The target is a methylated-DNA--[protein]-cysteine S-methyltransferase from Pseudomonadota, an enzyme that repairs alkylated DNA. The site considered here comprises its N-terminal strand, neighboring helices and a loop.

Target sequence: MGTAIFDTALGVFGLGWTDRGLCRVLLPGDAPEIMAERLGRNGARLGSPTREIAALMDRIEDYAEGERVDFSGVTLDLRGAPEFHRRAYDLLLSVPWGETRTYGDLARQLGDVNLSRAVGQAMGANPMPLVIPCHRVLASDGKPGGFSAPGGAASKVKMLALEGVSVGTPAGQMTFGF

The starting design is a 74-residue minibinder: MEFRTKTVTVDGRRFTFAAPKSDADLEVVAVIIVDVEDPDGRRFQQIIARSELPGVTLRMSDDELRARIRAILA

Predicted structure:
Amino acid sequence: MGTAIFDTALGVFGLGWTDRGLCRVLLPGDAPEIMAERLGRNGARLGSPTREIAALMDRIEDYAEGERVDFSGVTLDLRGAPEFHRRAYDLLLSVPWGETRTYGDLARQLGDVNLSRAVGQAMGANPMPLVIPCHRVLASDGKPGGFSAPGGAASKVKMLALEGVSVGTPAGQMTFGF
Amino acid sequence: MEFRTKTVTVDGRRFTFAAPKSDADLEVVAVIIVDVEDPDGRRFQQIIARSELPGVTLRMSDDELRARIRAILA
Repeated sequence: MGTAIFDTALGVFGLGWTDRGLCRVLLPGDAPEIMAERLGRNGARLGSPTREIAALMDRIEDYAEGERVDFSGVTLDLRGAPEFHRRAYDLLLSVPWGETRTYGDLARQLGDVNLSRAVGQAMGANPMPLVIPCHRVLASDGKPGGFSAPGGAASKVKMLALEGVSVGTPAGQMTFGF
Repeated sequence: MEFRTKTVTVDGRRFTFAAPKSDADLEVVAVIIVDVEDPDGRRFQQIIARSELPGVTLRMSDDELRARIRAILA
């Protein structure tokens, strides 16, 4: 797995890739040393970023500056993901910047509204947040629900705010960093 | 733990390795962090699993290290 750790206006991001595409994104929140350990667990090797990975780093930097960015064209390596998760991620890749869906919306598109819990599990297992835009999935009451990145639901709220989407933040729990 | 750095340039890309000074400390680190500067000036870090760059990296000559990096990148 190739790796890159780099600075943005939102903080430090991490990427992992294989010869088949992007396989890992780490959102800001951990110190670079902790990110290094998380990326290194899966057999990290030295390797120049491909032209596509270098362009992705530029687009993540642009996103962090508040620009509208579309990640749907990024080549993904999802070989480690269960079939149900891959189907859920394919639906997410079509959710545009500045739009949201509910867990129920995705469950219905996957064939059964009763799959909302399984959709939530797929979102929590998302190996490439931001690029697979799990932050754009909300509970039916419009609240953010859970988010597995550092800072939890507060990080999700910040990403949505960058995209021009306002969601409720619990009183007394505002977080301004990732 | 004390760290030593070594910097080499391969094909216009600068690699700076940081690893513990002692072999004993080197045996316990899981990953090696490499600072990279591309020819166009882009700076980022890369992560190498300890097994991908043997602990003798800090004992290699600059020529040996450059040859190793070229082989890895090929």

All structures and binding outcomes below are computed, not measured.

In trial 1, the starting design receives Q46T and A49W and is predicted to bind far less strongly. Beforehand, binder Gln46 hydrogen-bonds to the backbone of target Thr3 and Gly47, while Ala49 lies against target Gly43 and pairs its backbone with Ala44. The variant cannot be placed reliably on the target. Threonine may be too short for those hydrogen bonds, or tryptophan too bulky beside the loop. The starting design remains the working design.

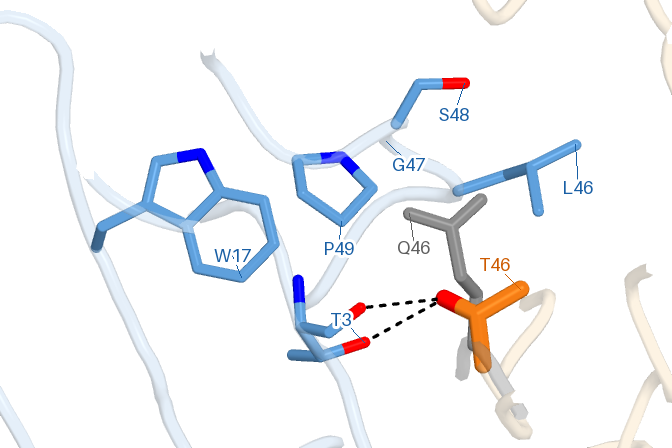
Q46T near target Thr3, Leu46 and Gly47, with the old side chain in gray, the new one in orange and target residues in blue. Throughout, dashed lines are the polar contacts of just the one model drawn; some don't hold up in repeat predictions, and the text doesn't count them.

Trial 2 sets V31K, Q45S and I47R against the working design, and the variant is modelled as the weaker binder. Binder Ile47, in the fourth strand, fills a largely nonpolar patch formed by target Thr3, Ile5, Ala36, Leu39 and Ala44. Arg47 reaches only Ala36 and Glu37, and binder Lys31 gives up the close packing of valine on target Ala36 and Gly40. Binder Ser45 keeps its backbone bond to target Ile5, but Ala49 loses its bond to Ala44. Long, charged side chains probably suit this patch poorly, and the variant is dropped.

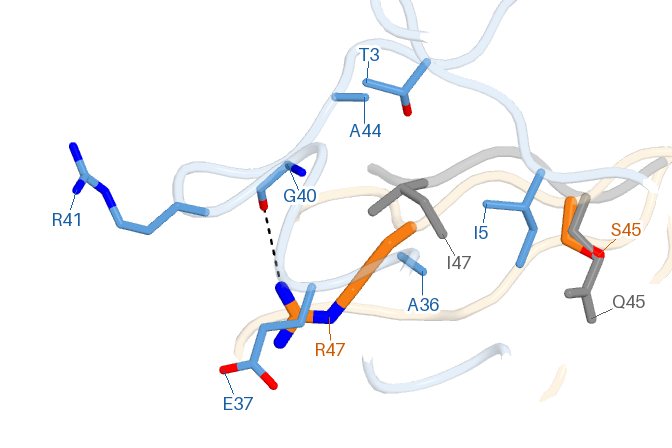
I47R and Q45S with target Thr3, Ile5, Ala36 and Glu37.

In trial 3, I69L seems to make little difference to predicted binding. Ile69, in the binder's helix, rests on target Leu46, which leucine only grazes. Several other binder residues surround Leu46, which may make this contact dispensable. Ile69 stays.

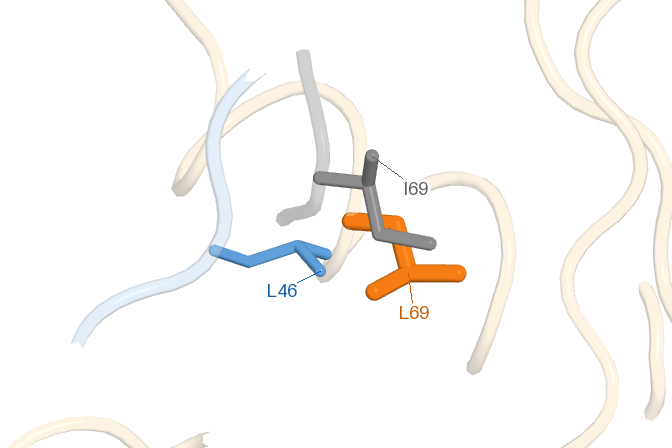
I69L beside target Leu46.

The V31Y and F44W variant of trial 4 shows improved binding in the model. Tyr31, in the binder's third strand, extends along a target helix, covering Ala36 and Glu37 and hydrogen-bonding to the backbone of Glu33. Binder Trp44 keeps the contacts of phenylalanine with target Pro49 and Met57 and adds Ala4. The larger aromatic groups plausibly bury more surface, although their shares cannot be separated here. Both enter the working design.

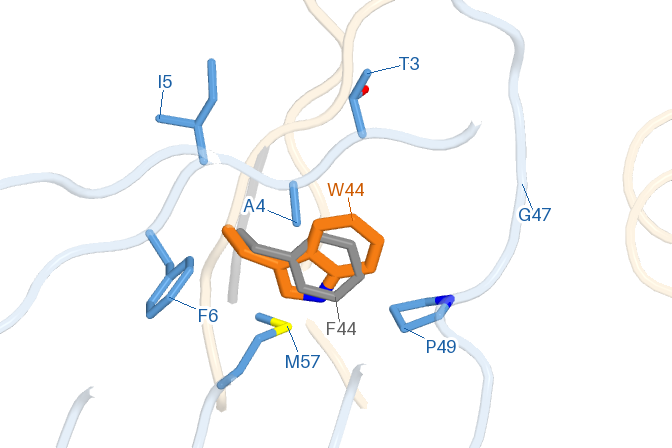
F44W among target Ala4, Phe6, Pro49 and Met57.

For trial 5, which combines I47V, I48V and E52L, predicted affinity is essentially flat. Binder Val47 keeps target Thr3 and Ala36 but leaves Ile5 and Ala44. Val48 still meets target Leu46, and Leu52 still lies along Arg45, while binder Phe15, Ile69 and Ile72 lose touch with Leu46. The substitutions could each be neutral or could offset one another, and the set is not adopted.

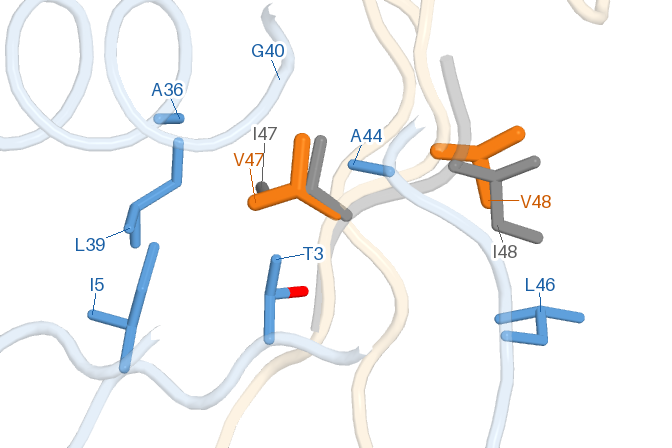
I47V and I48V with target Thr3, Ala36, Ala44 and Leu46.

When introduced together in trial 6, R42V, Q45L and I47A severely impair predicted binding. In the working design, Arg42 lies across target Met57 and forms salt bridges with Asp58 and Glu61, Gln45 pairs with the backbone of Ile5, and Ile47 occupies the nonpolar patch. No dependable complex emerges for the variant, which is set aside. Loss of the positive charge and of most of the side chain at binder position 47 are both plausible causes.

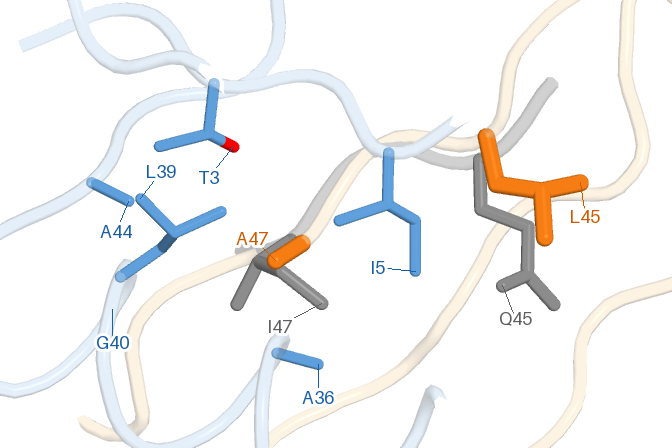
I47A and Q45L near target Thr3, Ile5 and Ala36.

If the working design takes Q45I and A49F, as in trial 7, it is expected to bind far less strongly. Binder Gln45 and Ala49 make backbone hydrogen bonds to target Ile5 and Ala44, respectively, whereas the variant has no well-defined binding mode. As in trial 1, a large ring replaces an alanine close to target Gly43. This suggests crowding, but neither trial changes position 49 alone. Both original residues stay.

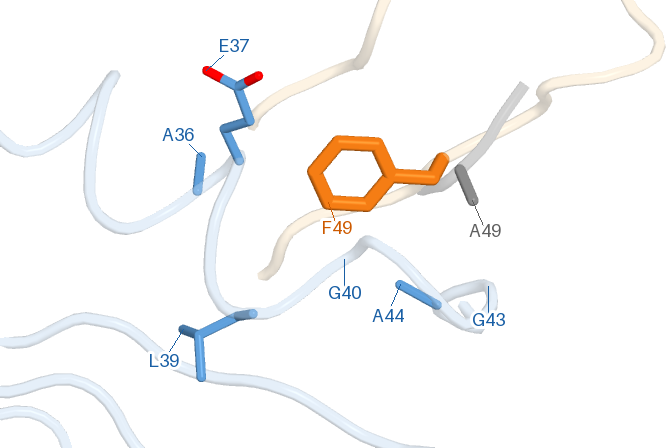
A49F beside target Gly40, Gly43 and Ala44.

Trial 8 compares R42N with the working design, and the variant is computed to bind more weakly. Asparagine makes no lasting contact with the target, so the packing on Met57 and the salt bridges to Asp58 and Glu61 disappear. The reach and charge of arginine appear to suit this acidic stretch of helix, and Arg42 is retained.

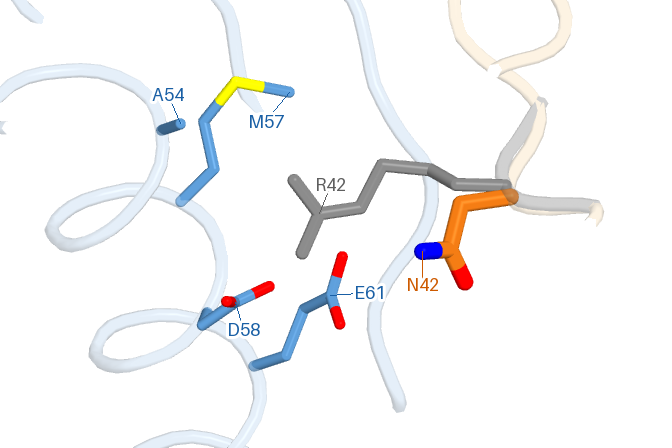
R42N with target Ala54, Met57, Asp58 and Glu61.

In trial 9, Y31V, W44F and I47V together appear to leave predicted binding about where it was. Binder Val31 holds only target Ala36, Phe44 keeps Ala4, Pro49 and Met57, and Val47 loses Ile5. Because the first two substitutions undo the favorable pair from trial 4, the even result suggests that Val47 compensates. The working design is unchanged.

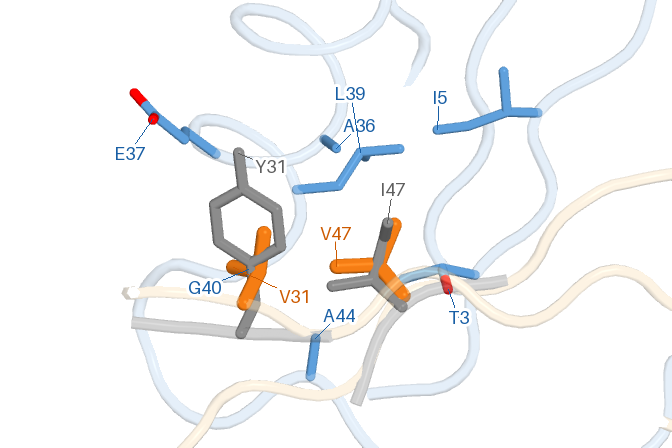
I47V and Y31V with target Thr3, Ile5, Ala36 and Glu37.

The variant in trial 10 carries I47V alone and shows improved predicted binding. Valine preserves the backbone hydrogen bond to target Thr3 and the packing against Thr3, Ala36 and Ala44, while giving up Ile5. Binder Trp44 gains target Phe6 and Ala49 gains Gly40, although some contacts with Leu46 and Gly43 lapse. The smaller branched side chain may let the strand settle more closely. Val47 is carried forward, and its benefit suggests that the other substitutions in trial 5 had a net cost.

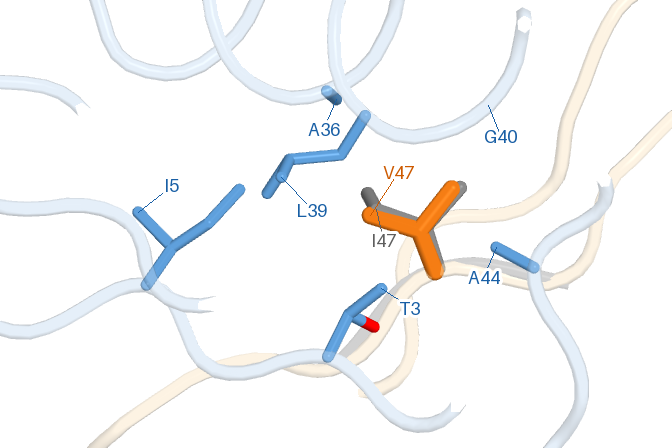
I47V among target Thr3, Ile5, Ala36 and Ala44.

With W44F in trial 11, predicted affinity goes down. Phenylalanine still meets target Ala4, Pro49 and Met57 but no longer reaches Phe6. Elsewhere, binder Ala49 loses target Gly40, and the contacts around Leu46 rearrange. In this sequence context the smaller ring seems to fill the site less well, so the working design keeps Trp44.

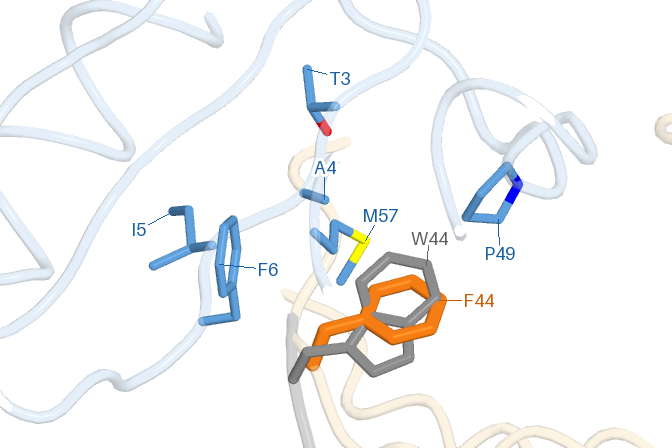
W44F with target Ala4, Phe6, Pro49 and Met57.

Introducing R42A, V47M and E52N in trial 12 greatly impairs modelled binding. These substitutions remove the salt bridges of binder Arg42, lengthen the compact Val47 and shorten Glu52, which lies against target Arg45. The variant's placement is too uncertain for new contacts to be read. Trial 8 makes the loss of arginine a likely contributor, and methionine may also crowd the nonpolar patch. None is kept.

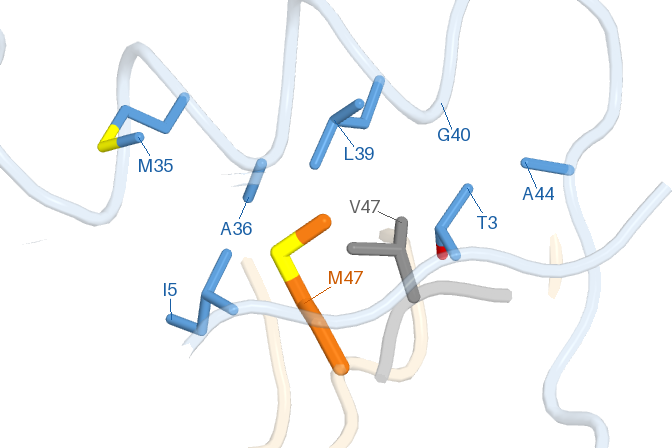
V47M near target Thr3, Ile5, Ala36 and Leu39.

Given E27D, W44F and S51D in trial 13, the binder is predicted to bind more strongly. Both aspartates sit in binder loops without steady contact to the target; previously Glu27 also had none, and Ser51 only brushed target Gly43. Binder Phe44 now reaches target Phe6, while Arg42 and Gln46 gain hydrogen bonds to the backbone of Ala54 and Thr3, respectively. Since W44F alone is unfavorable, one or both loop substitutions evidently make the difference, though their own contacts do not explain how. All three join the working design.

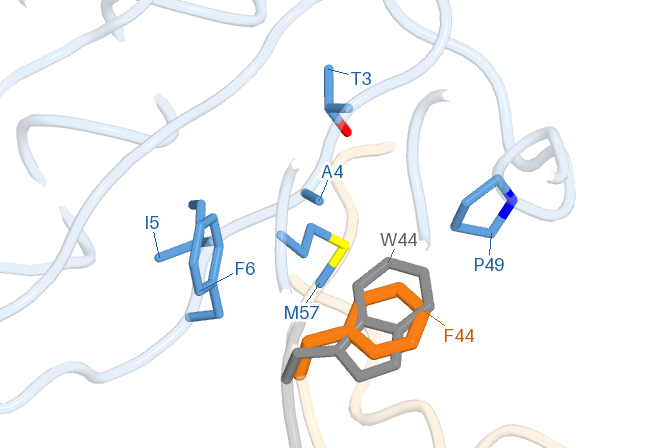
W44F beside target Ala4, Ile5, Phe6, Pro49 and Met57.

Trial 14 tests Y31F and I48V against the working design, and the variant is predicted to bind tighter. Binder Phe31 loses the hydrogen bond to target Glu33 but still covers Glu33, Ala36 and Glu37, suggesting that the ring matters more than the hydroxyl. Binder Val48 contacts target Leu46, as isoleucine does. No new contact accounts for the gain, which cannot be assigned to either substitution. Both are carried forward.

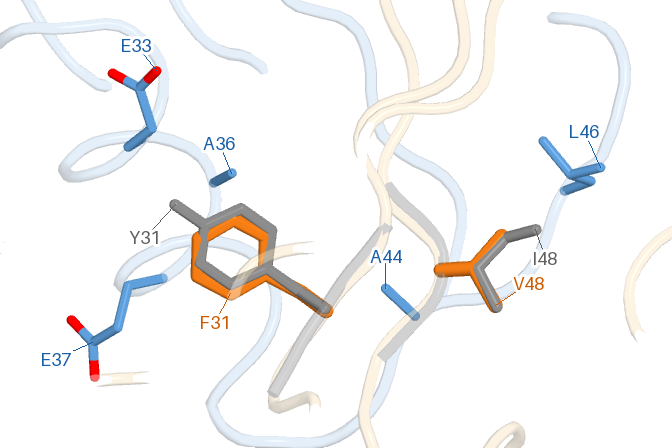
Y31F and I48V with target Glu33, Ala36, Glu37 and Leu46.

For F44A, V47M and E52M in trial 15, predicted affinity falls sharply. Alanine removes the binder ring that lies among target Ala4, Phe6, Pro49 and Met57, and Met52 cannot form the salt bridge that Glu52 now makes with target Arg45. Met47 may again be too long. The model finds no convincing arrangement for this variant, so these explanations remain inferences, and the substitutions are discarded.

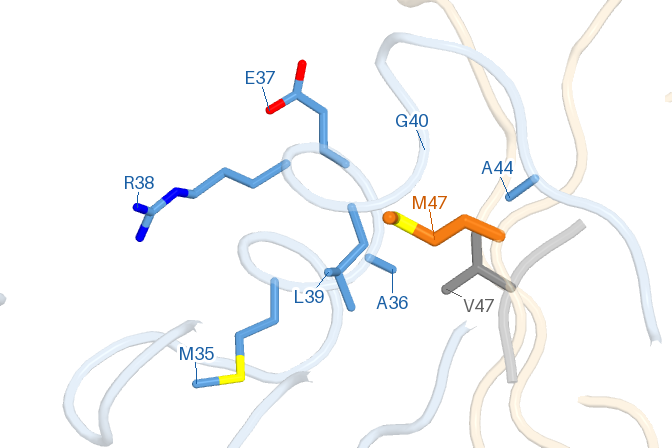
V47M, with the variant laid onto the earlier design's pose, near target Ala36, Leu39, Gly40 and Ala44.

The best design overall is that of trial 14. It differs from the start by E27D, V31F, I47V, I48V and S51D, and is predicted to bind far better, with a confidently modelled interface.

Final sequence: MEFRTKTVTVDGRRFTFAAPKSDADLDVVAFIIVDVEDPDGRRFQQVVARDELPGVTLRMSDDELRARIRAILA

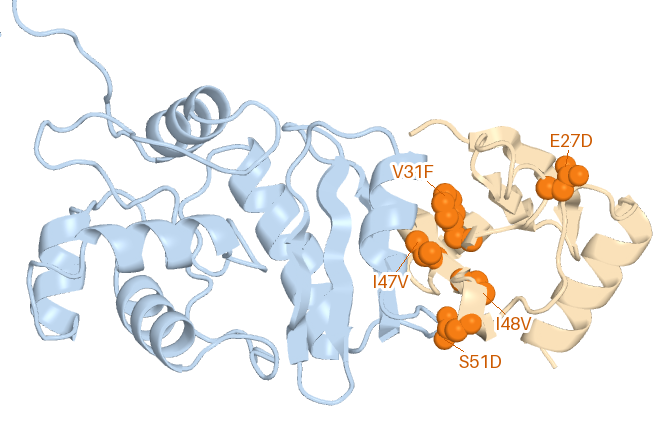
The whole final complex, with the target in pale blue, the binder in pale orange and side chains that differ from the start as orange spheres.

For this target, the predictions favor an interface carried by the binder's fourth strand, held by backbone hydrogen bonds from positions 45, 47 and 49 to target Ile5, Thr3 and Ala44. Along that strand they favor a long, positive arginine at 42 facing target Asp58, and a compact valine at 47 in the nonpolar patch. Position 44 suits an aromatic ring against target Pro49 and Met57: tryptophan wins the direct comparison, but phenylalanine serves well alongside the loop aspartates at 27 and 51.

The best design also has an aromatic ring at 31 over target Ala36, a hydrogen-bonding glutamine at 46, a branched nonpolar residue at 48 on target Leu46, alanine at 49 and glutamate at 52 beside target Arg45, although support for these comes only from combined substitutions. The predictions argue against giving up Arg42 and, less directly, against bulky rings at 49, lysine at 31, long or charged side chains at 47, and truncation of 44 or 47 to alanine.